# Design review: a nanobody against a Bacteroidota FMN reductase

The starting design is a 115-residue nanobody set against helices and loops of an FMN reductase from Bacteroidota.

Target sequence: MEHTISIIYGSVRTDRQGIKAVKYLEQKLQERNIKVNFIDPLEYQLPLLDKMYKEFKPGTAPESMEKISKMLSESDGFLIVTGEYNHSLPPALKNMLDHFQREYYFKPSAIASYSAGSFGGVRAAVHLRVVVGELGMPAISSMLPFPVIGELFDDRLNPKNERIELSTNRFIDELLWYVQAFTNQRNKGVPY

Starting nanobody: QVQLVESGGALVQPGGSLRLSCAASGFTFRNVEFRWYRQAPGKEREWVAGMDTDTDSTSYEDSVKGRFTISRDDARNTVYLQMNSLKPEDTAVYYCNVKTGQDYWGQGTQVTVSS

In silico complex, binder last:
């Protein structure tokens, strides 16, 4: 069975450095025959939260919300790529996540993070684990930091550090193990 | 496994009433949104009514508002759609739906409004 994973990105900055990490991860998932939905906040712009998707009559939410809900609902798991703003997740990411709820239920998530400096966004990643837990898409144990993101990838999206490739493969393999396990369990029923 | 089974569809005359049932299993009526949809021949499936089981709030598509009522019976794990003042344009296959992670659908029940 072919699985679907949504990559959720949280930057709307003009020179958003994490897009290379997103494209790299998309490629790695596709190499494993995973259908990838890319939820790009520049393409699917949402206002600051007023009404959650569930508060609209079905089919009547703004077009971007309808498209995101469809992508989230059909996903078997989520890969969230976060930068680090003031030790926490970017405002655009939090705002996007907060617009939805039931679409996340009973599916695993995995957190990749990046930074210009050496910490790789891990403080934001730790905060995000609490958020995804509340939203019903519990995070896998592994986190995947991309430190010094501006120098990490060559022009063909190959990481310049072999350790990044090894870490990424383990991270994705772990995510896919949970995706299969949760899919098997959802097929038997869900508690709510 | 999550399972939804609709029943109660019938042929009725304009102005008549029907009550549809959706028997649910494989989950509890907590923190879910139940929906009724319908699909007329050659048309896309359209949303008709919904119920949020956390708040008990209900909502309806404009053309059925005041005529259709969604309700639930937690003891029977069943959702209902009471349809009054039926019109020929209400003729469709009616589907029950719940979203919890993904969308789950029943097989549908046929409602025909004709003299």
């Amino acid at each position: 069975m072919e699985h679907t994973i949504s990559i959720i990105y949280g930057s709307v900055r003009t020179d958003r450095q994490g897009i290379k990490a997103v494209k790299y991860l998309e490629q790695k998932l596709q190499e494993r025959n995973i259908k990838v939905n890319f939820i790009d906040p520049l393409e699917y712009q949402l206002p600051l939260l007023d009404k959650m998707y569930k508060e609209f009559k079905p089919g009547t939410a703004p077009e971007s919300m309808e498209k995101i809900s469809k992508m989230l609902s059909e996903s078997d798991g989520f890969l969230i790529v976060t930068g680090e703003y003031n030790h926490s997740l970017p405002p655009a990411l939090k705002n996007m996540l907060d617009h939805f709820q039931r679409e996340y239920y009973f599916k695993p998530s995995a957190i990749a993070s990046y930074s210009a400096g050496s910490f790789g966004g891990v403080r934001a990643a730790v905060h995000l684990r609490v958020v995804v837990g509340e939203l019903g898409m519990p995070a896998i144990s592994s986190m995947l930091p991309f430190p010094v993101i501006g120098e990490l990838f060559d022009d063909r999206l190959n990481p310049k550090n072999e350790r990044i490739e090894l870490s990424t493969n383990r991270f994705i393999d772990e995510l896919l193990w949970y995706v299969q396990a949760f899919t098997n369990q959802r097929n038997k029923g869900v508690p709510y | 496994q999550v399972q939804l089974v609709e029943s109660g569809g019938a042929l009725v005359q304009p102005g008549g009433s029907l009550r549809l049932s959706c028997a649910a299993s494989g989950f509890t009526f907590r923190n879910v949104e139940f929906r009724w949809y319908r699909q007329a021949p050659g048309k896309e499936r359209e949303w008709v009514a919904g119920m949020d089981t956390d708040t008990d709030s209900t909502s309806y598509e404009d053309s059925v508002k005041g005529r259709f009522t969604i309700s639930r019976d937690d003891a029977r794990n069943t959702v209902y759609l009471q349809m009054n003042s039926l019109k020929p344009e209400d003729t469709a296959v009616y589907y029950c739906n719940v979203k919890t992670g993904q969308d789950y659908w029943g097989q549908g029940t046929q409602v025909t409004v004709s003299s």

All structures and outcomes here are computed, not measured, with each effect drawn from a comparison of predicted interfaces. Numbering is sequential along each chain, not by an antibody scheme.

The nanobody's CDR1 lies along the target's C-terminal tail, from Val190 to Tyr192. Binder Glu33 and Asp52 form salt bridges with target Arg102, while framework Trp47 rests on target Lys57 and Pro58. In CDR3, Lys99 pairs with target Glu103 and hydrogen-bonds to target Ser69 and Ser73.

## CDR1 and the target's tail

The first mutant combines G26R and R35Q. Binder Gly26 shares a backbone hydrogen bond with target Val190, and Arg35 leans on target Pro58. The calculation favors the pair, which becomes the working design. Arg26 keeps the backbone bond and lies against target Lys188, while Gln35 still meets Pro58. Binder Phe27 and Thr100 also gain contact with target Tyr192, so a closer fit to the tail may be the reason.

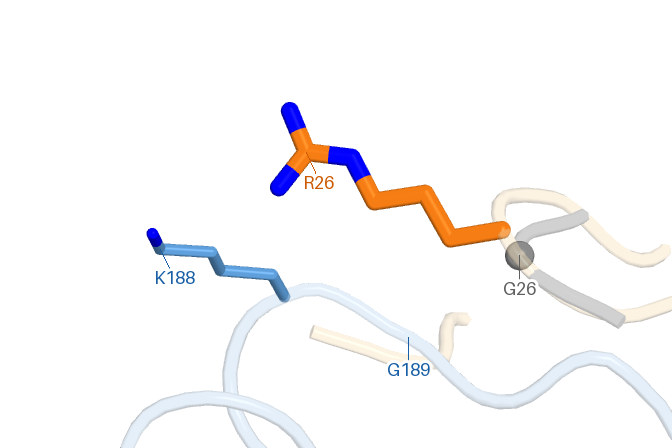
G26R beside target Lys188 and Gly189, with the old side chain gray, the new one orange and target residues blue. In every panel, a dashed line is a polar contact in that particular model; only those that persist from model to model count as bonds in the text.

## CDR3 and the surface around target Ser73

G101D replaces a glycine whose backbone hydrogen-bonds to target Arg102 and Lys107. It is strongly disfavored, and the nanobody can no longer be placed reliably. Aspartate may crowd this close approach or repel nearby target Glu103.

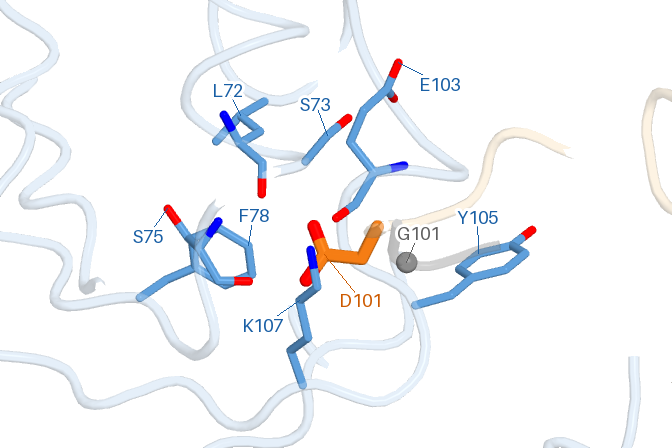
G101D laid onto the earlier pose, near target Ser73, Glu103 and Lys107.

T100A trims a threonine that touches target Tyr192 and hydrogen-bonds to its backbone. The calculation disfavors it heavily, leaving the pose uncertain. This arrangement probably depends on the threonine's hydroxyl, its bulk or both.

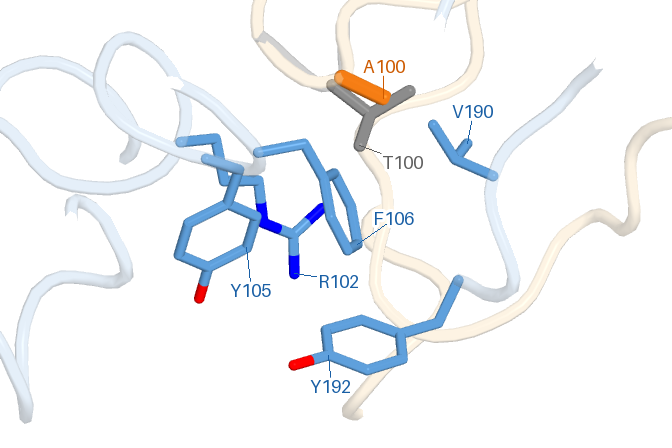
T100A among target Arg102, Phe106, Val190 and Tyr192.

S59G, K99A and T100S together alter a serine with no stable contact, the lysine paired with target Glu103, and the threonine on target Tyr192. This mutant is also strongly disfavored, with no dependable placement. Losing the lysine's salt bridge and hydrogen bonds is a plausible cause, though not an isolated one.

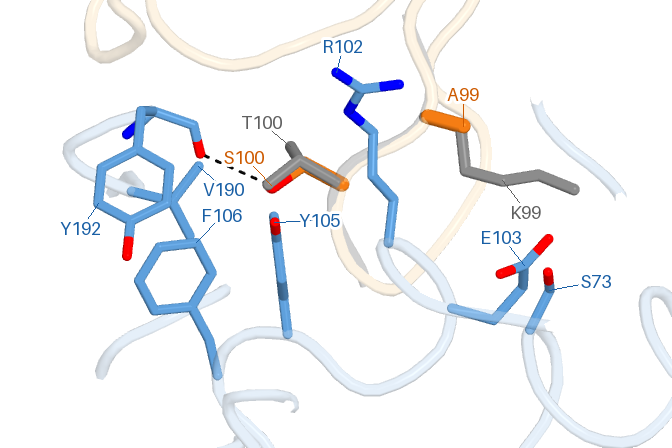
T100S and K99A near target Ser73, Glu103 and Tyr192.

K99A returns alongside T58I and Q102G. Binder Thr58 has no lasting partner, and Gln102 only grazes target Ser73, Lys107 and Arg186. The calculation disfavors the set by a wide margin and finds no convincing pose. Suspicion falls on K99A, which both triple mutants share.

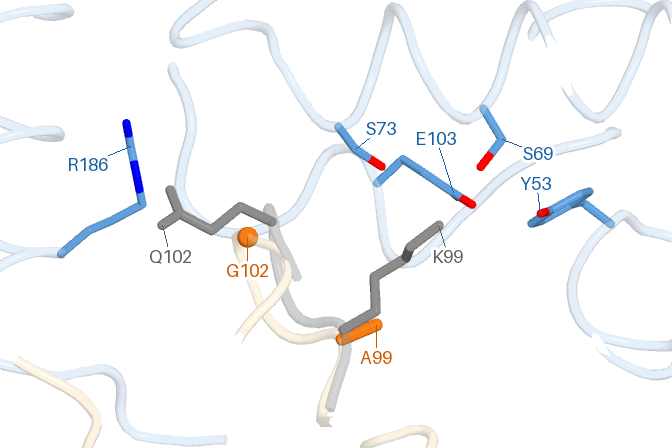
K99A and Q102G laid onto the earlier pose, near target Ser69, Ser73, Glu103 and Arg186.

T58I is next paired with D103Y, at two positions without consistent target contact. The pair is favored and carried forward. Tyr103 settles against target Ser73, Ile58 remains unengaged, and binder Asn31 gains a hydrogen bond to target Arg102. The added aromatic surface may help, although the two substitutions are not separated.

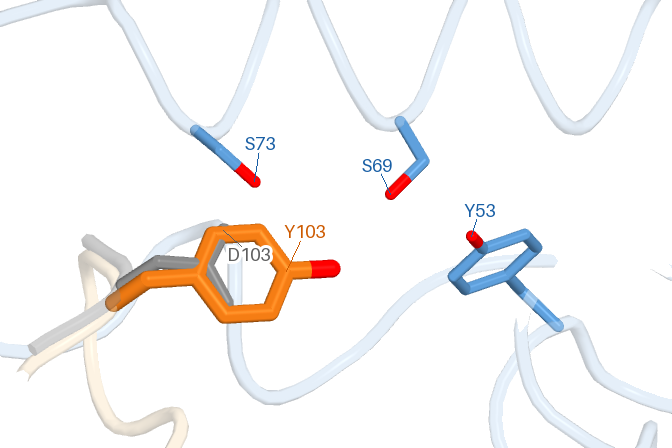
D103Y beside target Tyr53, Ser69 and Ser73.

## Around target Arg102 and Pro58

D52Y replaces an aspartate that now forms salt bridges with target Lys54 and Arg102. It is strongly disfavored by the calculation, and no clear pose emerges. An acid between these positive side chains appears important in this arrangement.

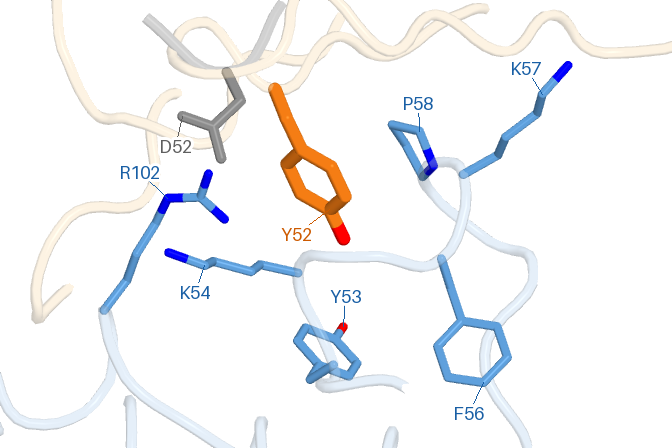
D52Y near target Lys54, Pro58 and Arg102.

E33Y, T100S and G101P arrive together. Binder Glu33 touches target Lys54 and pairs with Arg102, Thr100 holds target Tyr192, and Gly101 bonds through its backbone to target Arg102 and Lys107. The calculation favors this mutant, and all three substitutions enter the working design.

The pose shifts, and CDR1 gives up contacts with target Val190. Tyr33 meets target Tyr53 and Arg102, Ser100 hydrogen-bonds to target Ser73, and Pro101 nestles against target Arg102 and Phe106. Proline cannot donate a backbone hydrogen bond, but its ring may compensate by stiffening the loop and adding nonpolar contact.

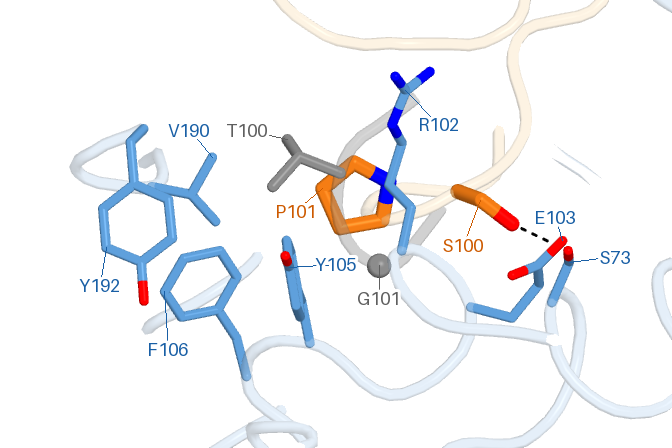
G101P and T100S among target Ser73, Arg102, Glu103 and Phe106.

R30F and S59T change residues that hydrogen-bond to the target backbone, at Val190 and Pro58 respectively. The pair is heavily disfavored and cannot be docked with confidence. Phenylalanine cannot replace arginine's bond, and threonine's extra methyl may crowd the target loop; either could be responsible.

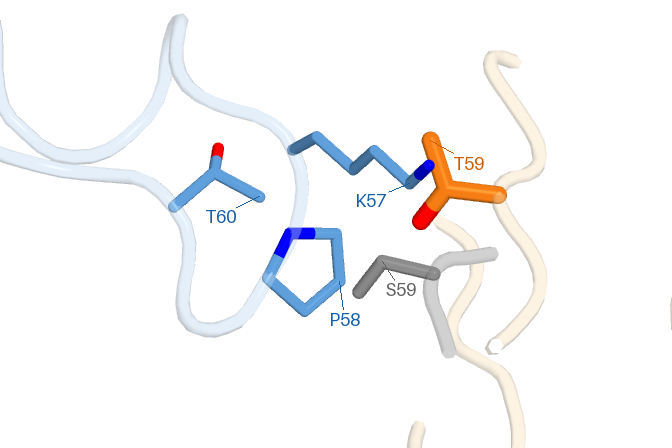
S59T beside target Lys57, Pro58 and Thr60.

D52Y is tried in the shifted pose, where the aspartate's only salt bridge is to target Arg102. The calculation disfavors it, though less severely than before. Tyr52 lies against target Lys54 and Pro58, while binder Lys99, Ser100 and Pro101 each lose some contact. The new packing apparently does not repay the lost charge pair and looser CDR3.

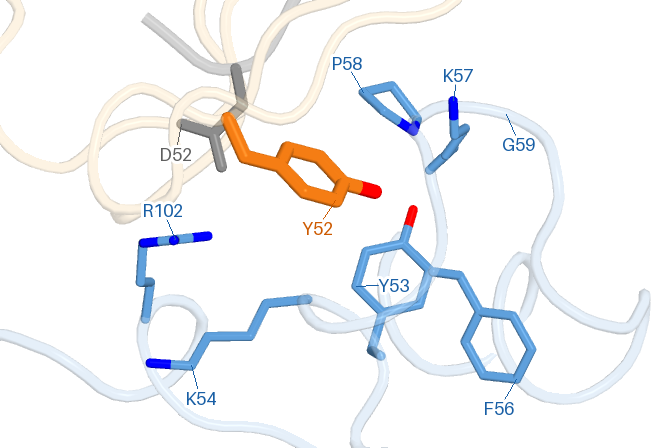
D52Y among target Tyr53, Lys54, Pro58 and Arg102.

## The CDR3 flank and the neighboring loops

Q102G removes a side chain that touches target Val190 and hydrogen-bonds to the backbone of target Arg186. This substitution is favored and kept. Gly102 merely brushes Arg186, but binder Gln1 and Val2 engage target Asn187, and Phe27 returns to Val190. Removing bulk probably lets these neighbors approach the tail.

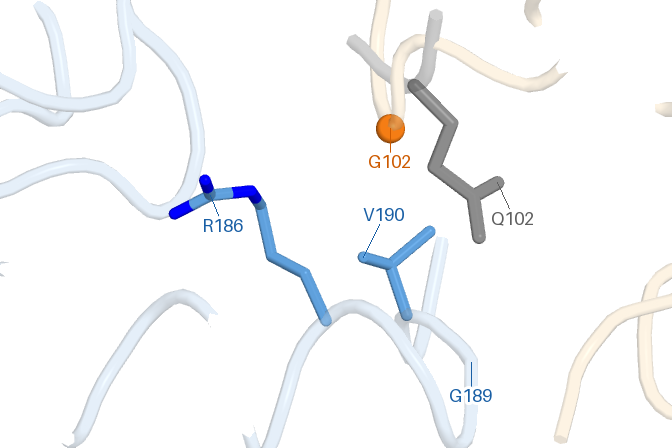
Q102G near target Arg186, Gly189 and Val190.

V32A and Y33E alter a valine that skims target Arg102 and a tyrosine resting on target Tyr53, Lys54 and Arg102. The calculation is essentially indifferent, so the working design stands. Glu33 hydrogen-bonds to target Tyr53 and touches Pro58, while binder Asp54 switches its salt bridge from target Arg102 to Lys54. Gains and losses seem to cancel.

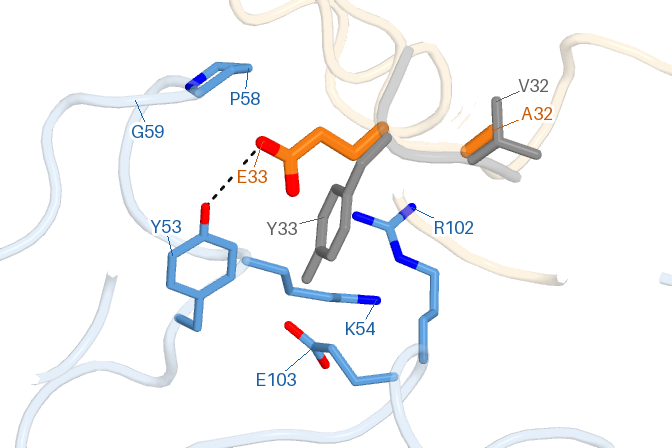
Y33E and V32A near target Tyr53, Lys54, Pro58 and Arg102.

G50H and S100N enlarge two small residues. Binder Gly50 scarcely reaches target Pro58, and Ser100 sits against target Arg102 and Glu103 while bonding to Ser73. The mutant is strongly disfavored, with its placement unresolved. One or both sites may lack room.

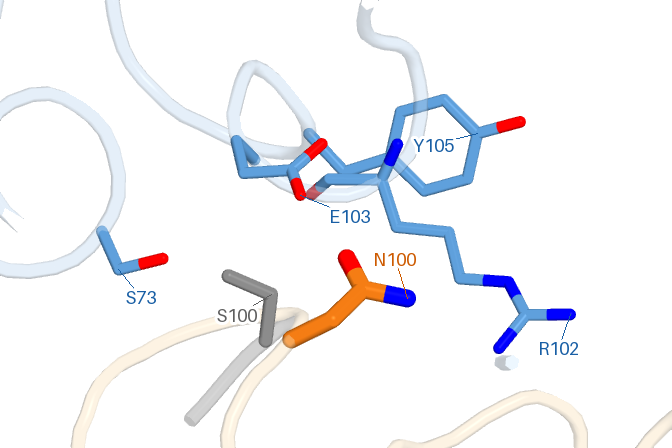
S100N among target Ser73, Arg102, Glu103 and Tyr105.

D52Y now comes with R26E and S59G. Binder Asp52 pairs with target Arg102, Arg26 lightly touches target Lys188 and Gly189, and Ser59 bonds to the backbone of target Pro58. Favored by the calculation, this mutant becomes the working design. Tyr52 again covers target Lys54 and Pro58, and binder Tyr33 and Trp47 also close onto Pro58. Glu26 and Gly59 make only glancing contact.

Since D52Y alone is disfavored in earlier backgrounds, context evidently matters. Gly59 may make room for the aromatic cluster, and Glu26 may suit nearby target Lys188, but the earlier Q102G could also contribute.

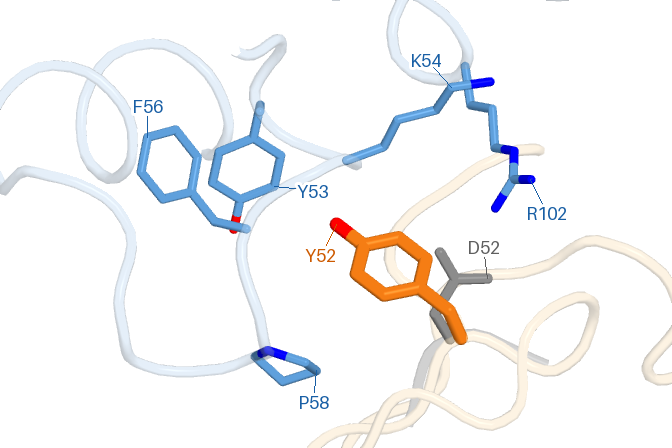
D52Y beside target Lys54, Phe56, Pro58 and Arg102.

## The CDR3 tip

F27H, S100A and Y103F change residues that contact, respectively, target Val190, Arg102 with Glu103, and Ser73 with Glu74. The calculation disfavors the combination. Ala100 and Phe103 keep those partners, but His27 hardly reaches Val190, and binder Lys99 loses its bond to the backbone of target Ser69. Poorer nonpolar contact with the tail is one possible cause, and the two missing hydroxyls are another.

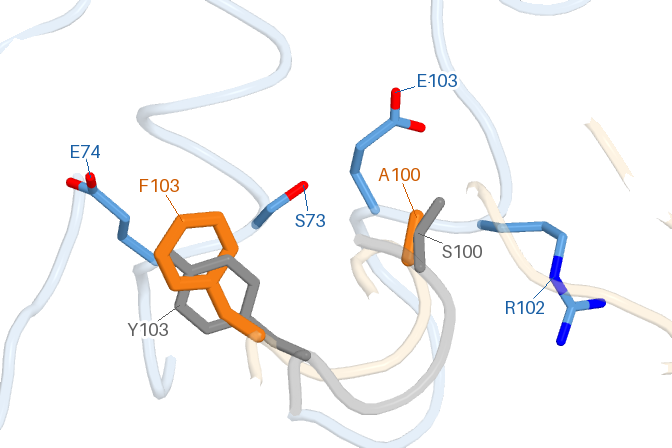
S100A and Y103F near target Ser73, Glu74, Arg102 and Glu103.

P101A removes the ring seated against target Arg102, Tyr105 and Phe106. It is strongly disfavored. Ala101 still touches both aromatic residues and reaches target Lys107, Arg186 and Val190, but it leaves Arg102, and binder Lys99 loses contacts with target Tyr53 and Ser69. In this pose, proline probably holds the loop in a shape that positions the lysine.

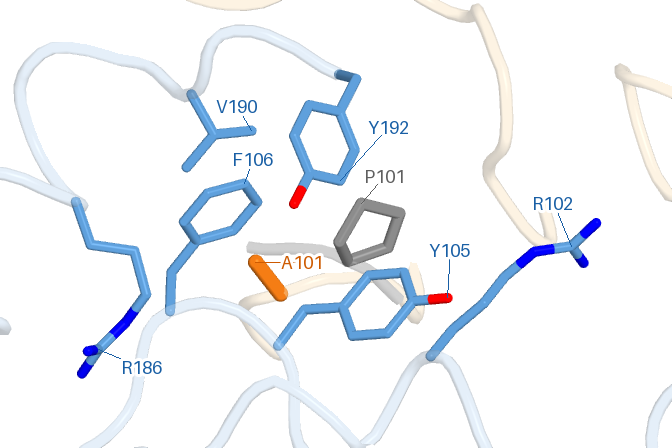
P101A among target Arg102, Tyr105, Phe106 and Arg186.

N31V, G50L and S100K replace an asparagine grazing target Arg102, a glycine grazing target Pro58, and the serine against target Arg102 and Glu103. The calculation heavily disfavors them and yields no trustworthy pose. Enlarging binder positions 50 and 100 together again suggests crowding, and lysine may also repel Arg102.

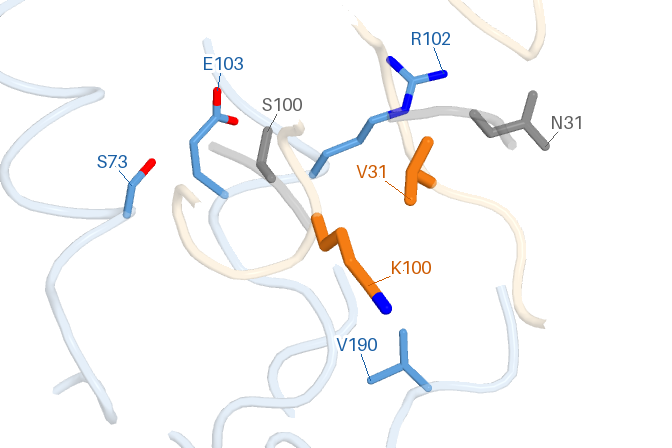
S100K and N31V near target Ser73, Arg102, Glu103 and Val190.

## The whole interface

The best design is the working design that follows R26E, D52Y and S59G. Relative to the start it carries G26E, E33Y, R35Q, D52Y, T58I, S59G, T100S, G101P, Q102G and D103Y. The calculation strongly favors it over the start, and its predicted interface is confident.

Final nanobody: QVQLVESGGALVQPGGSLRLSCAASEFTFRNVYFQWYRQAPGKEREWVAGMYTDTDSIGYEDSVKGRFTISRDDARNTVYLQMNSLKPEDTAVYYCNVKSPGYYWGQGTQVTVSS

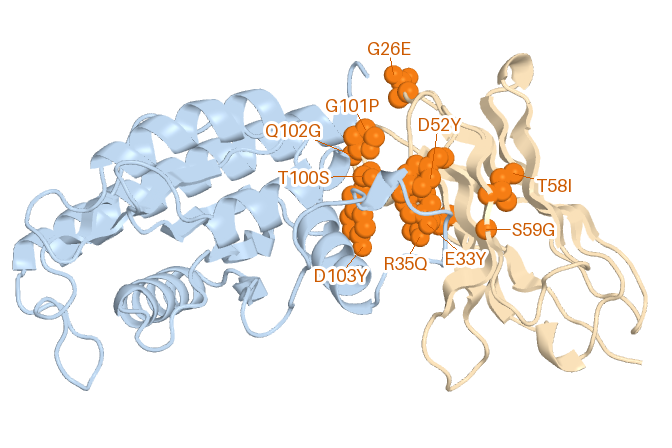
The whole final complex, with the target pale blue, the binder pale orange and side chains that differ from the start as orange spheres.

The predictions favor an interface centered on CDR3. Binder Lys99 supplies a positive charge for target Glu103 and hydrogen bonds for target Ser69 and Ser73. It is followed by a small Ser100, a rigid Pro101 against target Tyr105 and Phe106, a space-saving Gly102, and an aromatic Tyr103 over target Ser73 and Glu74. Of these, the proline and glycine have the support of single substitutions.

On one side, the favored design gathers binder Tyr33, Trp47 and Tyr52 around target Pro58, while binder Asp54 provides an acid for target Arg102. Position 33 also accepts glutamate alongside V32A, and Tyr52 is favored only in combination. On the other side, binder Phe27 gives target Val190 a nonpolar partner, and the nanobody's N-terminus meets target Asn187.

The predictions argue against removing binder Lys99, enlarging positions 50 and 100 together, placing aspartate or alanine at 101, or introducing D52Y alone. Substitutions deserve another look whenever the modelled pose shifts, because their partners shift with it.